# A nanobody against a CRP-like cAMP-binding protein

How can a nanobody grip a surface where charged side chains lie among hydrophobic patches and exposed backbone? Any polar group it covers loses water and needs a new partner. That is the problem posed by this site on a CRP-like cAMP-binding protein from Actinomycetes.

Target sequence: MADSADTADLLSHVDLFTGLSGRQLKRLADRSKEVRHDAGHEVTTEGALGLGFHLILDGEATVSQGGTTLRTLGPGDYFGEISMIDGRRRSATVTAETPLRAAYVSHATFEELLDQDPGFARGLLKVLCARLREAESRT

Starting nanobody: QLQLVESGGGLVQAGGSMRLSCAASGSIRYYTMGWHRQAPGKQRELVAAITSDKTKYDDSVKGRFTISRDNTKNTVYLQMNSLKVEDTAVYYCARTIRGTYRAKTYWGQGTQVTVSS

The two are predicted to dock like this:
């Protein structure tokens, strides 16, 4: 089991969280829960867990869309950060290929963090604006 | 800010051995780490990758190269045996972090490996 300090370090490298302070990353890590998914489980398709952020601690998962495998995720990789923020599913499916252990943050937990520290929103907005600018430059 | 610093490169005779090191400025424990190489006029290609306990190798180096890691020193190694002239390249340490739709790779500055006949 990863401790909170290891989890906070891993979170610091999630693209969307690069605008968060060390204290904010620690709060996010402290509010995470370890979850497990059996091999073959389509994590993002069903249930409340499919709407939350996962930071993979052990195991492998695949990202697929339209039946096509886009990539494989392993330890240190992540998914669900946008669903954690807005509570909505994405079109890509993430499937556990092996037994998967992850640090998990639900949408509800994230909303509690926002209520306690509006600085979370400020940090995320900077990165989201940068991502939006990048997307606009492609059209 | 993550820094990856390669060392151990240089000139070696064909058939010889060499060990590359990659020191990271932060923890590597839960990350996929890798070695890539770029020969003159060619694209950068994956040589070896290591997760927490699994390794992957390009077919051209299987049986000759071994990737390993020391999480307490935040260091990744590439042991290169039975070196061939075609192994001549700049070797880069890399850490890749993947999300659902995005991936970000952090690169070192590279270390030159030259294999002479």
């Amino acid at each position: 089991m990863a401790d909170s300090a290891d989890t906070a370090d891993l979170l610091s490298h999630v693209d969307l969280f690069t605008g968060l302070s060390g204290r904010q990353l620690k709060r996010l890590a402290d509010r995470s829960k370890e979850v497990r998914h059996d091999a073959g489980h389509e994590v993002t398709t069903e249930g409340a867990l499919g709407l939350g952020f996962h930071l993979i601690l052990d195991g492998e998962a695949t990202v697929s869309q339209g039946g096509t495998t886009l990539r494989t995720l392993g330890p240190g990789d992540y998914f669900g950060e946008i669903s954690m923020i807005d509570g909505r599913r994405r079109s890509a499916t993430v499937t556990a290929e092996t037994p998967l252990r992850a640090a998990y943050v639900s949408h509800a937990t994230f909303e509690e963090l926002l209520d306690q520290d509006p600085g979370f929103a400020r940090g995320l907005l900077k990165v989201l604006c940068a991502r939006l600018r990048e997307a606009e430059s492609r059209t | 800010q993550l820094q990856l610093v390669e060392s151990g490169g240089g000139l070696v005779q064909a058939g010889g051995s060499m060990r590359l090191s990659c020191a990271a400025s932060g923890s590597i424990r839960y990350y996929t780490m890798g070695w890539h190489r770029q020969a003159p006029g060619k694209q950068r290609e994956l040589v070896a990758a290591i997760t927490s306990d699994k390794t992957k190798y390009d077919d051209s180096v299987k049986g000759r190269f071994t990737i390993s890691r020391d999480n307490t020193k935040n260091t990744v190694y590439l042991q290169m045996n039975s070196l061939k002239v075609e192994d001549t390249a700049v070797y880069y340490c890399a850490r890749t972090i993947r999300g659902t739709y995005r991936a970000k790779t952090y690169w070192g500055q590279g270390t030159q490996v030259t294999v002479s006949s």

All structures and binding effects here are computed, and none is measured. Numbering is sequential along each chain, with no antibody scheme. Each step mutates the running best, initially the starting nanobody, and is compared with it.

## The CDR3 loop

Q: What does G99→N do in the binder's CDR3?

A: It is predicted to be neutral and is not kept. Glycine only grazes target R71, L73 and Y78. Asparagine rests against Y78 and hydrogen-bonds to it and to target E81, while its backbone bonds to R71. The new bonds may merely repay the cost of shedding water.

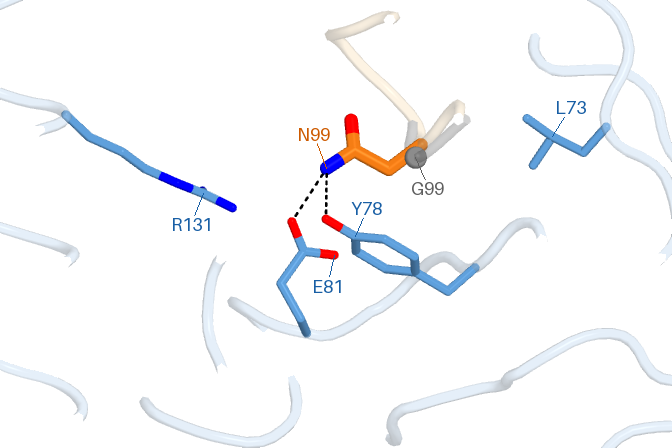
G99→N near target Y78 and E81, with the old side chain gray, the new one orange and target residues blue. Dashes in these pictures mark polar contacts in a single prediction; the discussion ignores those that don't recur across predictions.

Q: How does I97→R fare in the same loop?

A: Predicted affinity is far lower, so I97 stays. Isoleucine lies against the rings of target H13 and Y78, a setting that probably suits a compact hydrocarbon better than a long, charged chain. The variant cannot be placed reliably, so its contacts are unknown.

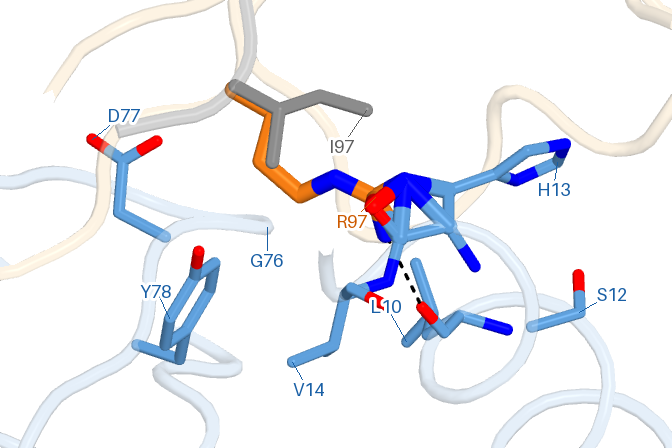
I97→R with target H13, G76, D77 and Y78.

## CDR1 alongside CDR3

Q: What happens with Y30→F/Y31→L in CDR1, together with Y101→S in CDR3?

A: Predicted affinity hardly changes, and the start remains the running best. F30 keeps tyrosine's packing against target A2, D6 and L10 but loses the backbone bond to G76. L31 retains target L10 but leaves H13, and S101 gives up target A92. Binder R95 also loses its bond to target H13. Gains elsewhere, including a salt bridge from binder R29 to target D6, may compensate.

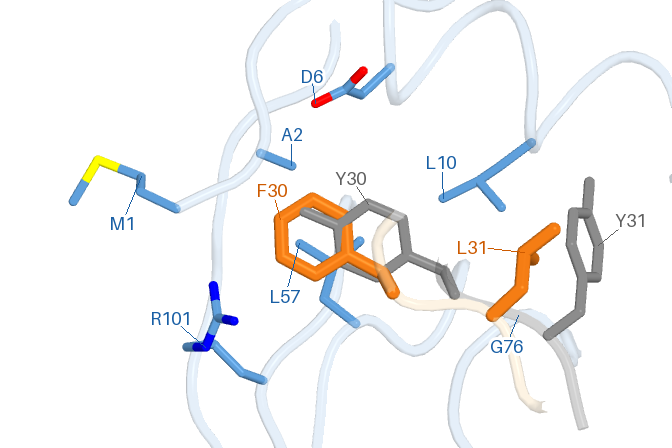
Y30→F/Y31→L with target A2, D6, L10 and G76.

Q: And if the combination is Y30→F/Y31→L/R98→Y?

A: The calculation again shows no clear preference, and nothing is kept. F30 now meets target L10 and P75, L31 meets target H13, and binder R29 again pairs with target D6. Y98 preserves arginine's packing on target D77 and its backbone bonds to D77 and Y78, which suggests that the charge is dispensable in this pose.

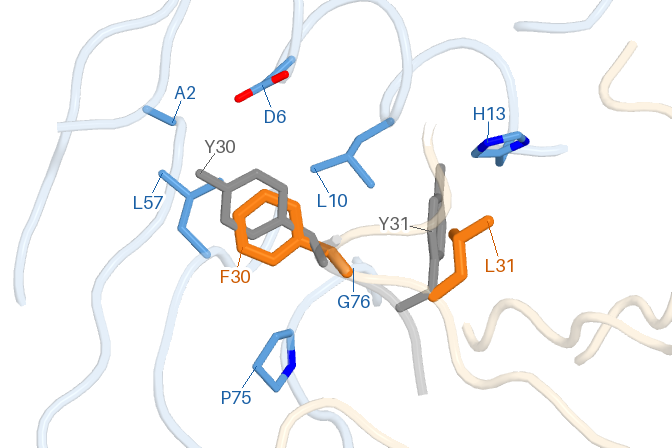
Y30→F/Y31→L with target L10, H13 and P75.

Q: What follows from R95→S, at the base of CDR3?

A: By the model, this variant is far less likely to bind, and R95 is retained. Arginine lies against target H13 and hydrogen-bonds to it. Serine is probably too short to do either, and no dependable pose emerges.

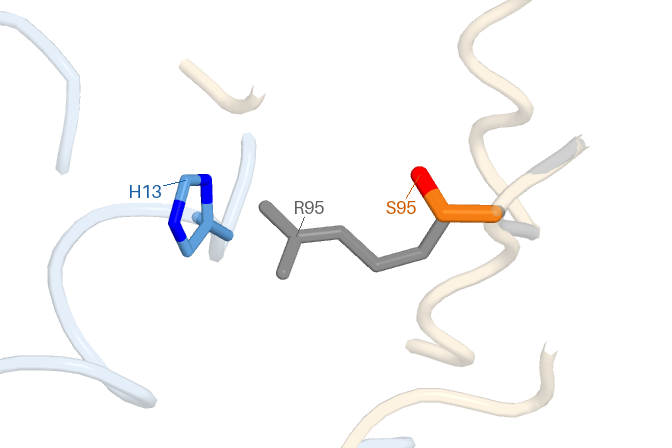
R95→S laid onto the earlier design's pose, beside target H13.

Q: What does Y101→G do by itself?

A: Predicted affinity is higher, making this the running best. Tyrosine packs against target A92 and bonds to its backbone, whereas glycine only brushes target R71. The gains appear elsewhere: binder T32 forms a backbone bond with target P75, binder T51 settles against that proline, and binder T100 reaches target F79. Less bulk and a freer backbone may let the loops seat better.

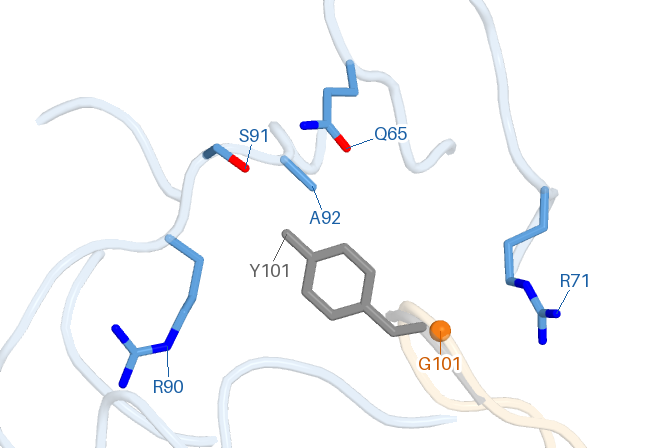
Y101→G near target R71, S91 and A92.

Q: How does the new running best respond to Y31→M/G99→F/G101→E?

A: The set is strongly disfavored by the calculation and is dropped. In the running best, Y31 hydrogen-bonds to target D9 and contacts L10, H13 and G76, while both glycines lie by target R71, G99 bonding through its backbone. The variant has no trustworthy pose. Losing the phenol or crowding the loop could be responsible, but the mutations cannot be separated.

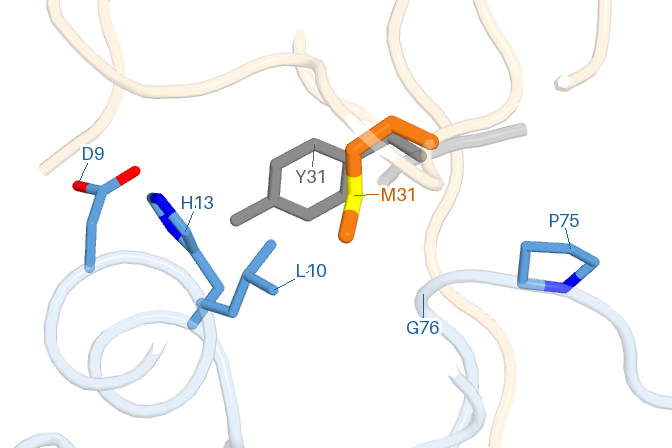
Y31→M with target D9, L10 and H13.

## CDR2 and its neighboring loops

Q: What is the effect of S52→N in CDR2?

A: It is predicted to be strongly deleterious, and the running best stands. Serine hydrogen-bonds to target D58. The longer amide may not fit this particular arrangement, though without a reliable pose the contacts cannot explain the result.

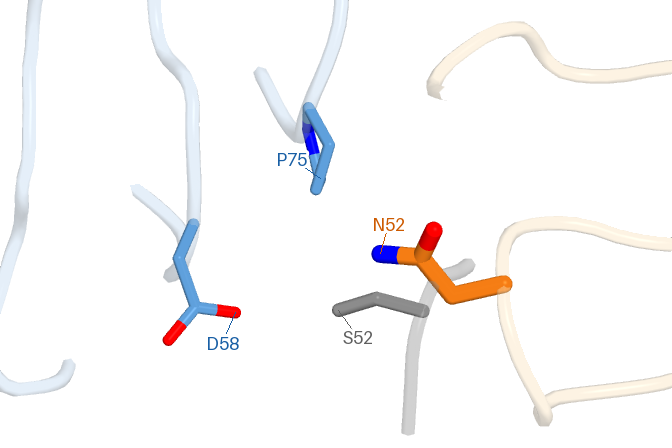
S52→N beside target D58 and P75.

Q: What about Y30→L/D53→R/R102→E, spanning all three loops?

A: Predicted affinity is much lower, and none is adopted. Y30 covers target A2, D6, L10 and L57, more than leucine might reach. Binder D53 and R102 sit near like charges, target D58 and R131 respectively, so reversal could ease repulsion. However, R102 also forms a salt bridge with target D15, which glutamate would repel. No convincing pose results, and no single mutation can be blamed.

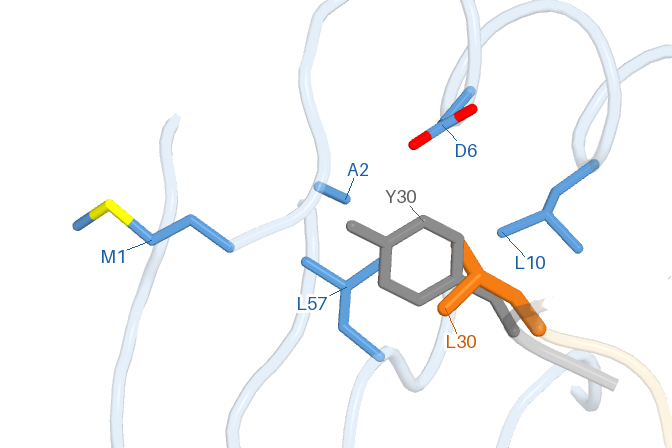
Y30→L with target A2, D6, L10 and L57.

Q: What comes of S52→N/K54→R/T100→N, across CDR2 and CDR3?

A: The trio is strongly favored by the calculation and becomes the running best. The pose shifts. N52 bonds to target D58, as serine does, but also packs against it and bonds to the backbone of L57. R54 forms a salt bridge with target D58, where lysine only skims T98. Position 100 leaves target V63 and F79 to pack and hydrogen-bond at D77 and Y78.

Binder S27 and R29 gain contact with target D6, and Y31 gains a bond to target H13. Binder Y30 and T32 lose their backbone bonds, and R95 its packing on target H13. Since S52→N alone is predicted to be deleterious, its fit apparently depends on the accompanying mutations, and credit belongs to the set.

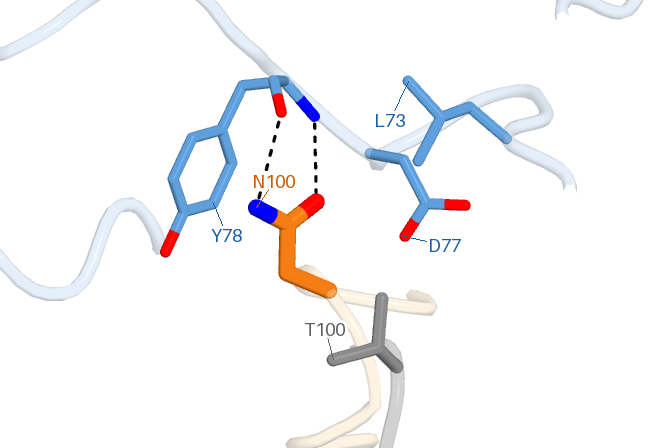
T100→N with target L73, D77 and Y78, the old binder laid onto the new pose.

## The contact surface and its margins

Q: How does R98→F fare in this CDR3?

A: The model makes binding far less likely, so R98 stays. Arginine now forms a salt bridge with target D77, bonds to the backbone of T72 and lies against G74 and D77. A phenyl ring cannot supply those polar contacts, and the variant finds no secure placement. The earlier tolerance of tyrosine comes with other mutations and a pose lacking this salt bridge.

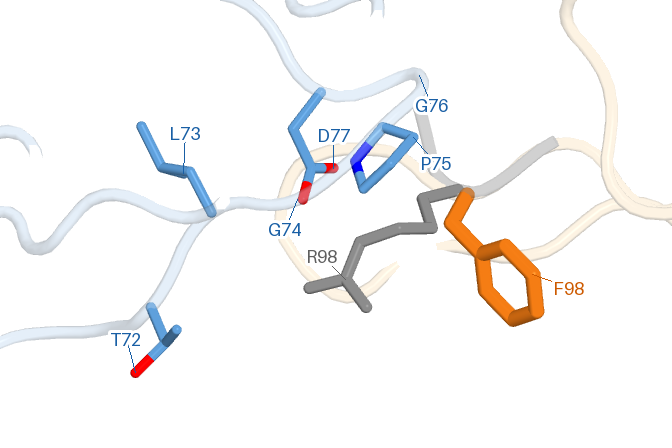
R98→F laid onto the earlier design's pose, near target T72, G74 and D77.

Q: What does A103→E do, further along CDR3?

A: Predicted affinity is about the same, and alanine is kept. Neither residue touches the target consistently. Neighboring binder R102 gains packing against target D15, with no evident benefit.

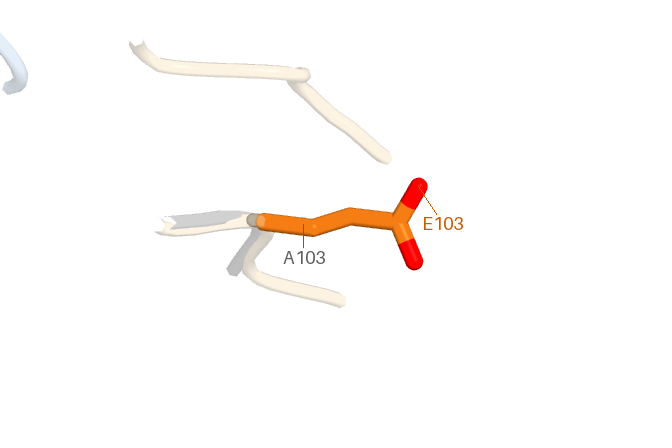
A103→E, with no target residue close enough to draw.

Q: What about the charge reversal K56→D in CDR2?

A: This is predicted to be neutral and is not carried forward. Neither lysine nor aspartate makes lasting contact with the target, which probably explains the indifference to charge.

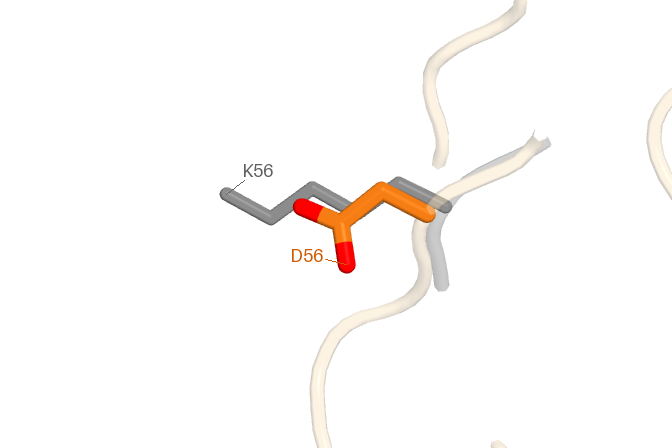
K56→D, with no target residue within drawing range.

Q: What does N100→I do in CDR3?

A: The calculation heavily disfavors it, and N100 remains. Asparagine's contacts with target D77 and Y78 give way to isoleucine packing against V63, F79 and V94, with a backbone bond to R71. The pose shifts, restoring some starting contacts, such as binder Y30 with target G76. Binder S27 and R29 lose contacts with target D6, and Y31 its bond to target H13. A plausible hydrophobic fit thus seems to draw the whole nanobody into a poorer arrangement.

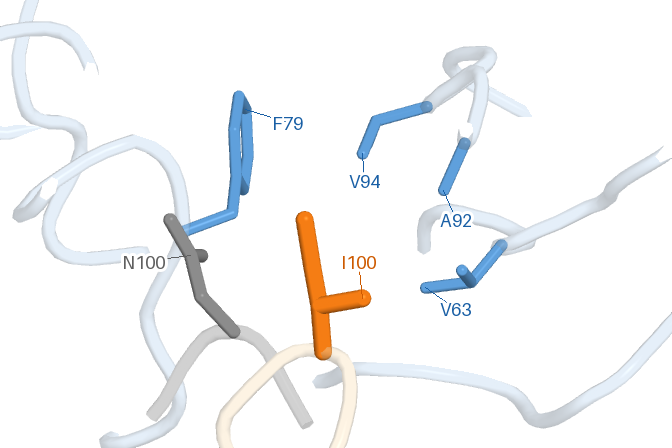
N100→I with target V63, F79 and V94, the old binder laid onto the new pose.

Q: What is the result of Y31→N in CDR1?

A: Predicted affinity is sharply lower, so tyrosine stays. Y31 packs against target L10 and H13 while hydrogen-bonding to D9 and H13. Asparagine is also polar but probably lacks the necessary reach and surface, and its pose is unresolved.

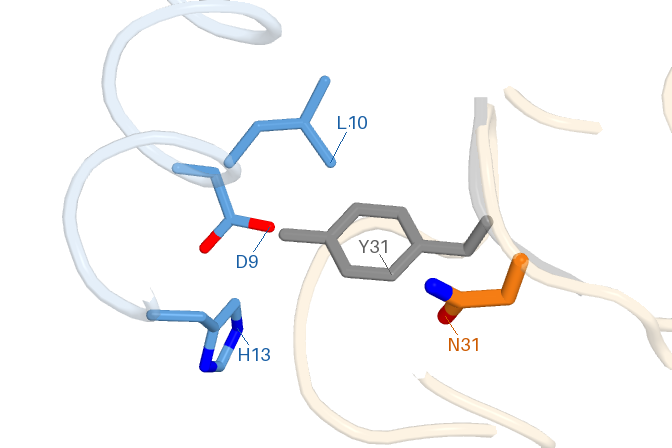
Y31→N with target D9, L10 and H13.

## The whole interface

The best design overall carries S52→N/K54→R/T100→N/Y101→G. Its predicted affinity is far higher than the start's, though the modelled interface is only moderately confident.

Final sequence: QLQLVESGGGLVQAGGSMRLSCAASGSIRYYTMGWHRQAPGKQRELVAAITNDRTKYDDSVKGRFTISRDNTKNTVYLQMNSLKVEDTAVYYCARTIRGNGRAKTYWGQGTQVTVSS

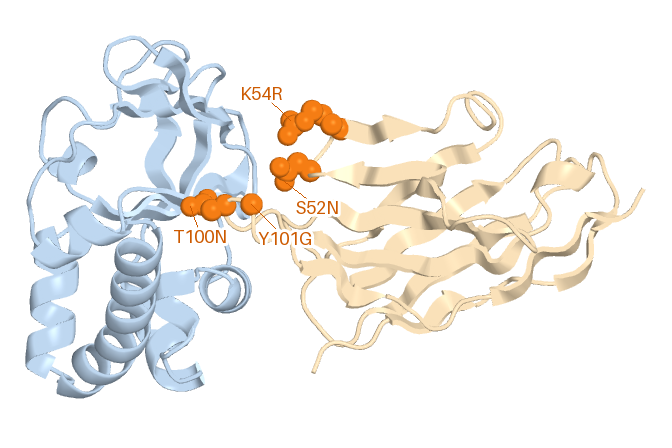
The final complex, target pale blue and binder pale orange, with side chains that differ from the start as orange spheres.

The predictions favor a binder that combines packing with hydrogen-bond donors and positive charges facing the target's aspartates. Around target L10 and H13, they favor aromatic Y30 and Y31, hydrophobic I97 and long R95. Binder arginines 29, 54, 95, 98 and 102 pair with target D6, D58, D9, D77 and D15 respectively, although only R95 and R98 are tested singly. Asparagines at binder positions 52 and 100 meet exposed target backbone, and glycine is preferred at 101.

The predictions argue against shortening Y31 or R95 to small polar residues, placing arginine at 97, or making 98 or 100 hydrophobic in the final pose. Adding acidic side chains at 56 or 103, away from the target, offers no computed gain.